The target is a peptidyl-prolyl cis-trans isomerase, an enzyme that speeds rotation about the peptide bond preceding proline. The site has two parts: a set of strands and loops that meets the binder's N-terminal loop and first helix, and a hydrophobic surface with charged edges that meets its second helix.

Target sequence: MQITKHAVVSIDYELKDDEGATIDTSAGGEPLTYLHGAKNIIEGLEKALEGKKAGDSVSVKVSPEEGYGMPDESRVQQVPKEMFQDESQIKVGEQFYAQGPEGEHLTVTIKEVADDHVVIDANHPLAGKNLNFEVTIKEVREASEEEVAHGHVHGPGGHHHE

Starting minibinder, 70 residues: QSLFINAKGAIKLNLKEQLENAIKEFEFFLKKAKEKGYFTPENMEKIEKEIRKFAFYFMLLAQRIKRAEQ

Co-folded model of the target and the binder:
């Protein structure tokens, strides 16, 4: 069965940046399952999977412009270490909840730890990255009428909350 | 200077908390878009693309959480 609108698709994938560092993978877990044509996955990936079949392998590169955008330098700031509840947890790459000046709920990533300050980044964790997908298509089935009506998959492999 | 970000009381996030906070960021995005009147025909394509990006990121985090619980 070819991947078309209203197909339920299960994929194994490896997602890497341009340095070859793994951003995410389905390895060690269940394949990712989505409803094709329902905008469940990022556009560049969905387009590349159109017409493919179970057993096919696909390589896809999504630019930052089509992904999570370019980083905004104004969202990178130095802060005192005293602004963290537990300074022993401050490590490069770790994510923290912070509150912005208008009461925003922010996720900040630690970019640098110095003796007297920390550099934090409130950009999306995937901002500025090329998203390099290596995909293996595991299964393709027709969606149920209910899945089409709701715009997302139901049952095994389709557990997401929205 | 740059946009001020107040990290006072910053708390480390585990994977489940990362998803919960990403959802709150999405809710805030929708709230601001509604308040600013951005739900217009001119903006709907851009808004739809942003919603799609949020949804995909939630799916990735949910998959990571499931793998970590195995």
């Amino acid at each position: 069965m070819q991947i078309t609108k209203h197909a339920v698709v299960s994929i194994d994938y490896e997602l890497k940046d341009d340095e070859g560092a793994t951003i995410d993978t389905s390895a060690g877990g269940e394949p990712l399952t989505y409803l094709h044509g329902a905008k469940n996955i990022i556009e560049g990936l969905e387009k590349a999977l159109e017409g493919k079949k179970a057993g096919d392998s696909v390589s896809v590169k999504v630019s930052p412009e089509e992904g999570y955008g370019m980083p905004d330098e104004s969202r990178v700031q130095q802060v005192p270490k005293e602004m963290f509840q537990d300074e022993s947890q401050i490590k490069v790459g770790e994510q923290f909840y912070a509150q912005g000046p208008e009461g925003e709920h922010l996720t900040v990533t630690i970019k640098e730890v110095a003796d007297d300050h920390v550099v934090i980044d409130a950009n999306h964790p995937l901002a500025g990255k090329n998203l390099n997908f290596e995909v293996t298509i595991k299964e393709v089935r027709e969606a149920s009428e209910e899945e089409v009506a709701h715009g997302h998959v139901h049952g095994p492999g389709g557990h997401h909350h929205e | 200077q740059s946009l001020f970000i107040n990290a006072k009381g910053a708390i480390k996030l585990n994977l489940k908390e990362q998803l919960e906070n990403a959802i709150k960021e999405f809710e805030f995005f929708l709230k601001k878009a509604k308040e600013k009147g951005y739900f217009t025909p001119e903006n709907m394509e851009k808004i739809e693309k942003e919603i799609r990006k949020f949804a995909f990121y939630f799916m990735l985090l949910a998959q990571r959480i499931k793998r970590a619980e195995q």

Every structure and binding outcome here is a prediction, with no experimental measurement behind it. Each trial makes a replacement in the parent, meaning the best design so far, and is judged against that parent.

Trial 1 is Y57L, and the predicted binding outcome is a large loss. In the second helix, binder Y57 rests against target Y68, H124 and L126, whereas leucine only grazes the first two. The broad ring probably fills a space that a shorter, branched side chain cannot, so being hydrophobic is not enough. Tyrosine stays.

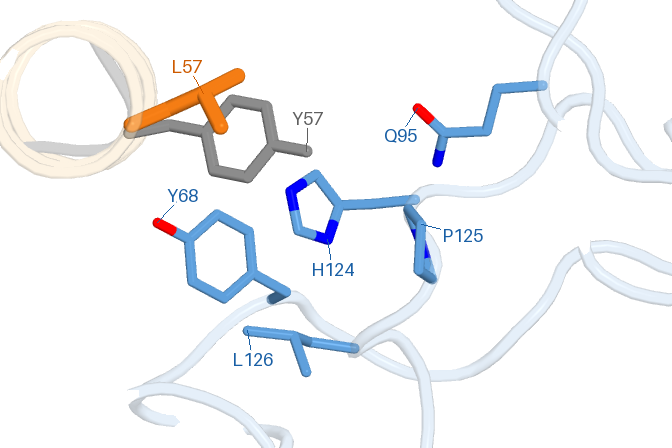
Y57L beside target Y68, H124 and L126, with the old side chain gray, the new one orange and target residues blue. These views use one predicted model apiece and draw its polar contacts as dashes; some don't hold up in repeat predictions, and the text doesn't count them.

In trial 2, the L3F variant looks like a better binder than the parent in the prediction. Binder L3, in the loop, offers a backbone hydrogen bond to target Q77. Phenylalanine keeps that bond and also settles against target S74, R75, P101 and L106, apparently reaching a surface that leucine leaves unused. L3F is carried forward.

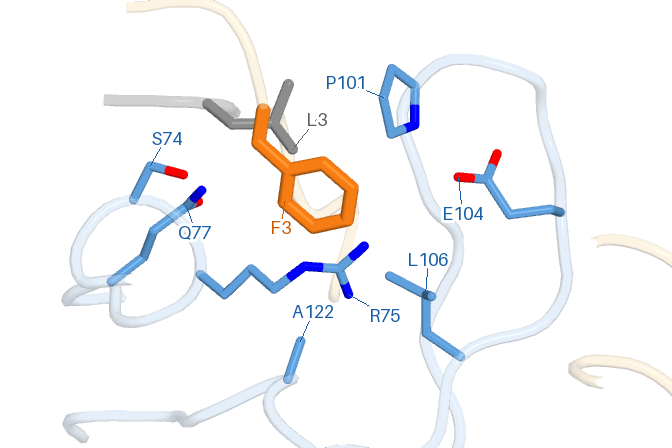
L3F among target S74, R75, Q77, P101 and L106.

With R64S, in trial 3, the modelled interaction suffers. Binder R64, in the second helix, forms a salt bridge with target D24, and serine substitutes a hydrogen bond to the same residue. A short, neutral side chain is likely a poorer partner for this carboxylate than a long, positive one. The parent keeps arginine.

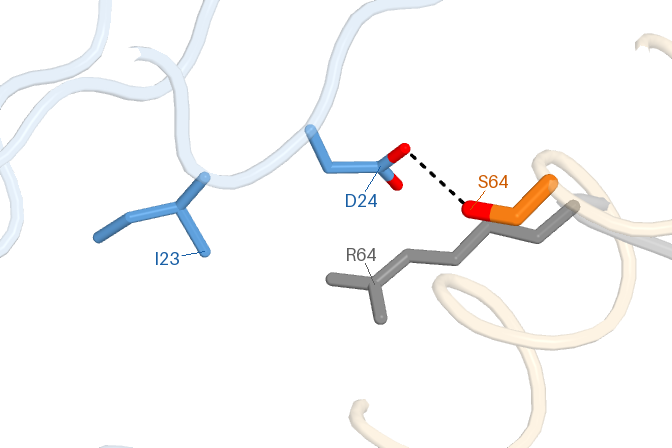
R64S next to target I23 and D24.

For F4I, trial 4, the computed outcome relative to the parent is a gain. Both phenylalanine and isoleucine at this loop position only skim target Q77, Q99, G100 and P101, so the local contacts do not explain the result. Elsewhere, binder N21 gains a hydrogen bond to target H105. The parent becomes L3F+F4I.

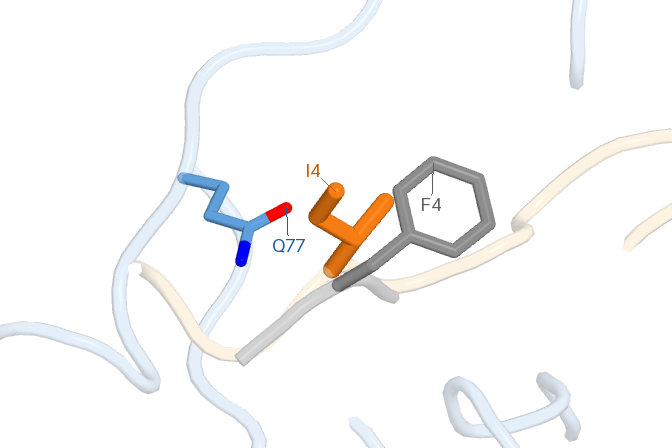
F4I near target Q77.

The I5R variant of trial 5 is predicted to be a worse binder than the parent. In the loop, binder I5 nestles against target Q77, L106, I120 and A122. Arginine lies instead against target P101, with a backbone hydrogen bond to target Q99, and neighbouring loop contacts rearrange. The likely cost is the loss of a hydrophobic anchor. Isoleucine is retained.

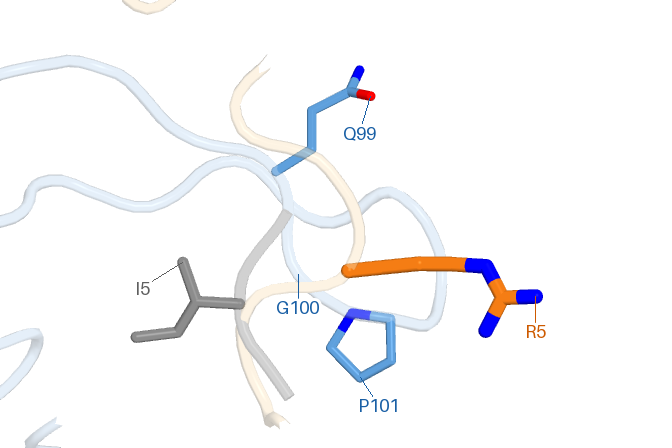
I5R with target Q99, G100 and P101, the old binder overlaid on the new pose.

Trial 6 brings I11Y, and the predicted interaction benefits. Binder I11, further along the loop, touches target Q85 and pairs its backbone with that of target Y97. Tyrosine preserves both contacts and adds packing against Y97. This extra aromatic surface plausibly outweighs the hydrogen bonds lost from the binder's first helix. The parent is now L3F+F4I+I11Y.

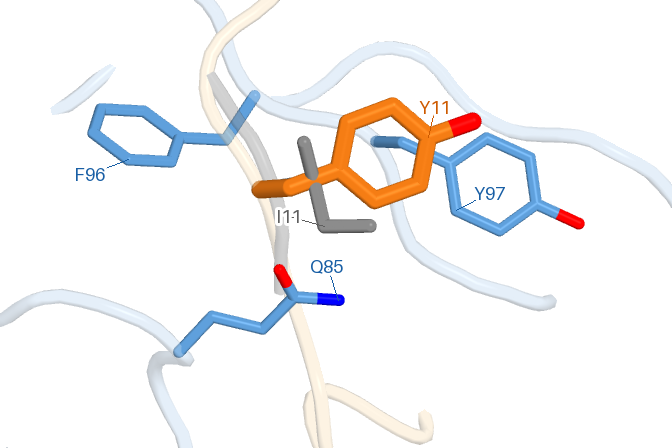
I11Y alongside target Q85, F96 and Y97.

In trial 7, the expected binding outcome for Q63M is a wash. Binder Q63, in the second helix, hydrogen-bonds to the backbone of target E30 and leans on target L32. Methionine keeps only the latter contact. Either the hydrogen bond is worth little or the more hydrophobic side chain compensates. The parent is unchanged.

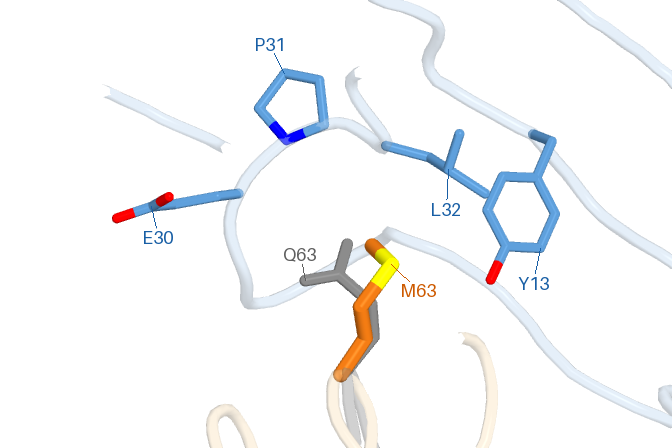
Q63M near target E30, P31 and L32.

The R52Q variant, trial 8, looks neither better nor worse than the parent in predicted binding. Binder R52, in the second helix, contacts target K39, I41 and E43 and forms a salt bridge with target E46. Glutamine loses that bridge but keeps the packing and a hydrogen bond to the I41 backbone. These shared contacts may matter more than charge, though a new salt bridge from binder K49 to target E43 could also compensate. Arginine stays.

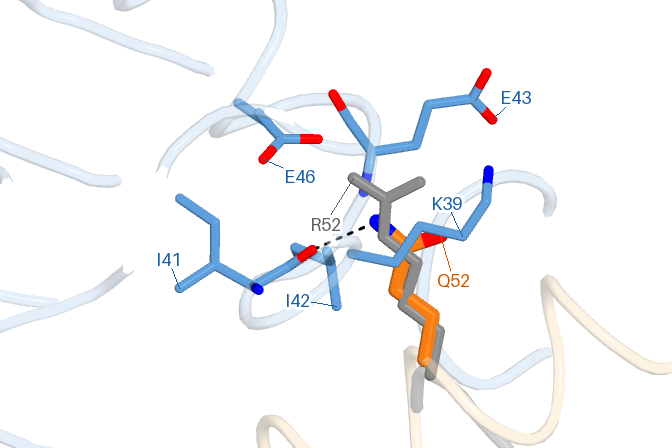
R52Q among target K39, I41, I42, E43 and E46.

With E48K, in trial 9, the computed interaction is essentially unaffected. Binder E48, in the second helix, forms a salt bridge with target K39, while lysine finds no lasting partner. That even a charge reversal is tolerated suggests the pair contributes little, as is common when water competes for both charges. The replacement is set aside.

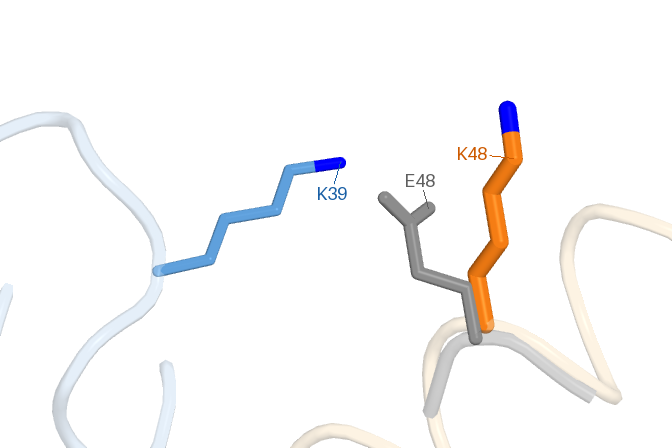
E48K with target K39.

Trial 10 is L13F, and the predicted outcome against the parent is a loss. Binder L13, in the loop, makes a backbone hydrogen bond to target Q95 and fits against target Q95, F96, Y97 and T107. Phenylalanine keeps all these partners, so they offer no clear explanation. The larger, rigid ring may fit the same space less comfortably. Leucine remains.

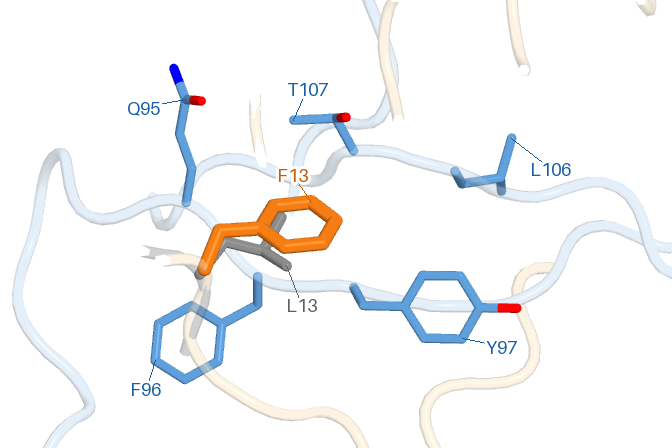
L13F beside target Q95, F96, Y97 and T107.

In trial 11, the L60R variant is modelled as a poorer binder than the parent. Binder L60, in the second helix, lies against target Y13. Arginine exchanges this contact for a salt bridge with target D24, while binder K53 loses its hold on target G67. The new charge pair apparently cannot repay the lost packing, and the parent stands.

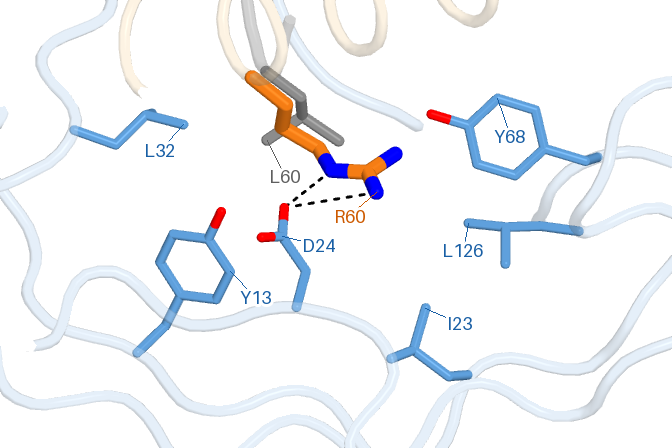
L60R with target Y13, D24, L32 and Y68.

Trial 12, K24H, leaves the predicted interaction much as it is. Binder K24, in the first helix, rests on target H105, and histidine does likewise. The contact seems to be served equally by lysine's flexible chain or an imidazole ring. Lysine is kept.

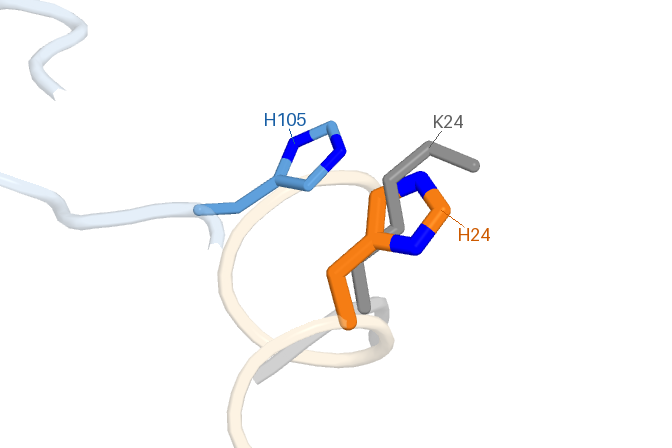
K24H next to target H105.

For L60Q, trial 13, the computed binding outcome is a loss. Glutamine gives up the packing of binder L60 against target Y13 and only brushes target D24 and Y68. Since neutral glutamine and charged arginine both lose this contact and both fare worse, the position probably needs a nonpolar side chain. The parent keeps leucine.

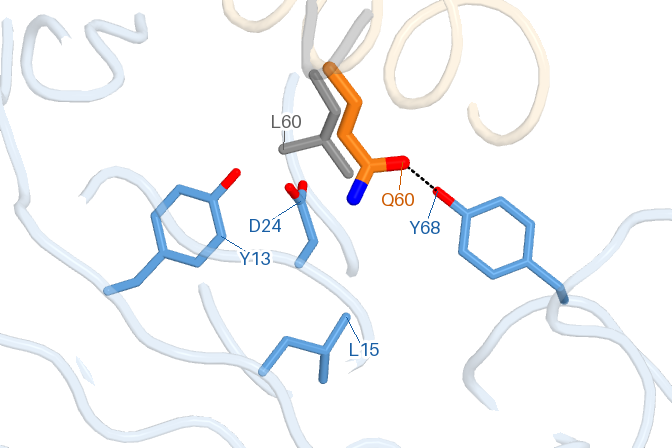
L60Q near target Y13, D24 and Y68.

The K12R variant of trial 14 is expected to bind about as well as the parent. In the loop, binder K12 lies along target Q89 and F96 and forms a salt bridge with target E94. Arginine reproduces these contacts, presumably because it too is long and positively charged. The replacement is not carried forward.

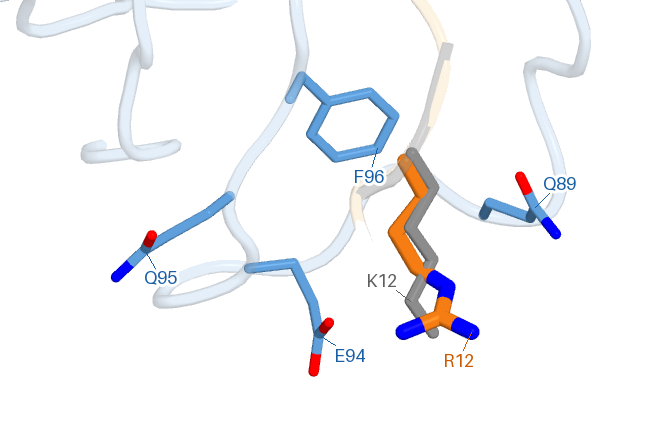
K12R among target Q89, E94 and F96.

With K8T, in trial 15, the modelled interaction is about the same. Binder K8, also in the loop, sits against target M83, which the shorter threonine hardly reaches. No other contacts change, suggesting that this packing adds little. The parent stays as it is.

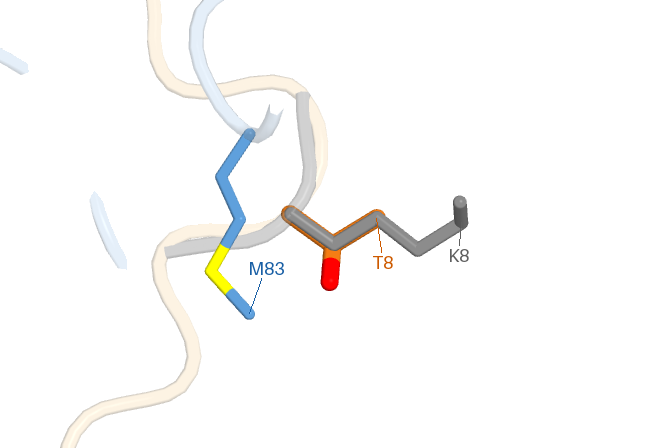
K8T beside target M83.

Trial 16 is L13Y, and the predicted outcome relative to the parent is a large loss. The binder's new tyrosine still touches target F96 and Y97, but loses leucine's packing against target Q95 and T107 and its backbone hydrogen bond to Q95. Tyrosine differs from phenylalanine only by a hydroxyl, whose added bulk and polarity may dislodge an already awkward ring. Leucine is retained.

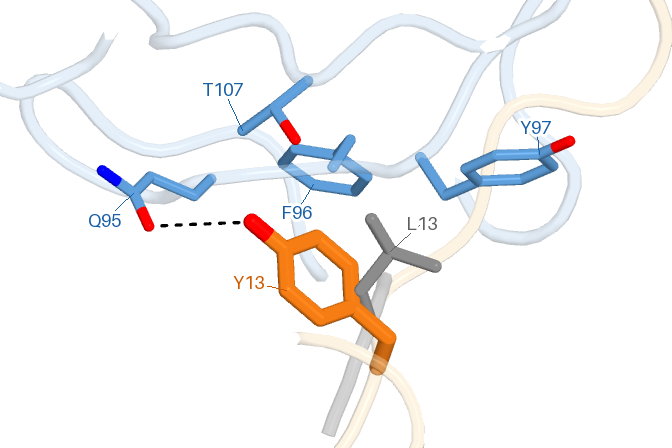
L13Y with target Q95, F96, Y97 and T107.

In trial 17, the I5M variant looks like a worse binder than the parent in the prediction. Methionine leaves isoleucine's place against target Q77, L106, I120 and A122 and makes only glancing contact with target Q99, G100 and P101. Arginine leaves the same patch, so charge alone cannot account for both results; isoleucine's compact, branched shape probably matters. The parent is unchanged.

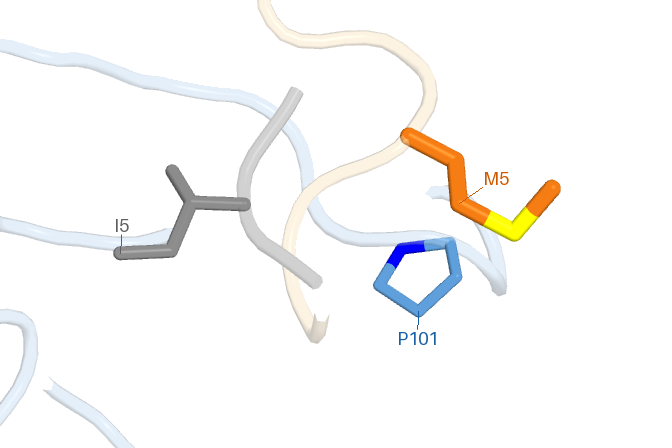
I5M near target P101, the old binder overlaid on the new pose.

The best design of the series is L3F+F4I+I11Y, which has a confidently modelled interface and is predicted to bind far better than the start.

Its sequence: QSFIINAKGAYKLNLKEQLENAIKEFEFFLKKAKEKGYFTPENMEKIEKEIRKFAFYFMLLAQRIKRAEQ

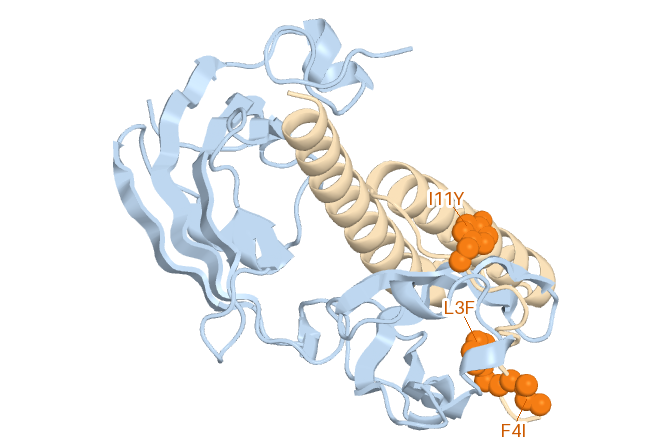
The whole final complex, with the target pale blue, the binder pale orange and side chains that differ from the start as orange spheres.

For this target, the predictions favor a binder loop that combines backbone hydrogen bonds with well-fitted hydrophobic side chains. Aromatic rings suit binder position 3, against target P101 and L106, and position 11, against target Y97. Branched aliphatic residues suit the other anchors: isoleucine at position 5, against target L106, I120 and A122, and leucine at 13, against target Q95 to Y97. Isoleucine is also preferred to phenylalanine at position 4, for unclear reasons.

On the second helix, they favor tyrosine at binder position 57, against target Y68, H124 and L126, leucine at 60, against target Y13, and arginine over serine at 64, beside target D24. Binder positions 8, 12, 24, 48, 52 and 63 each tolerate the one alternative tried. What the predictions argue against is an aromatic ring at 13, a long, flexible side chain at 5, a polar or charged one at 60, and trading the ring at 57 for a smaller aliphatic group.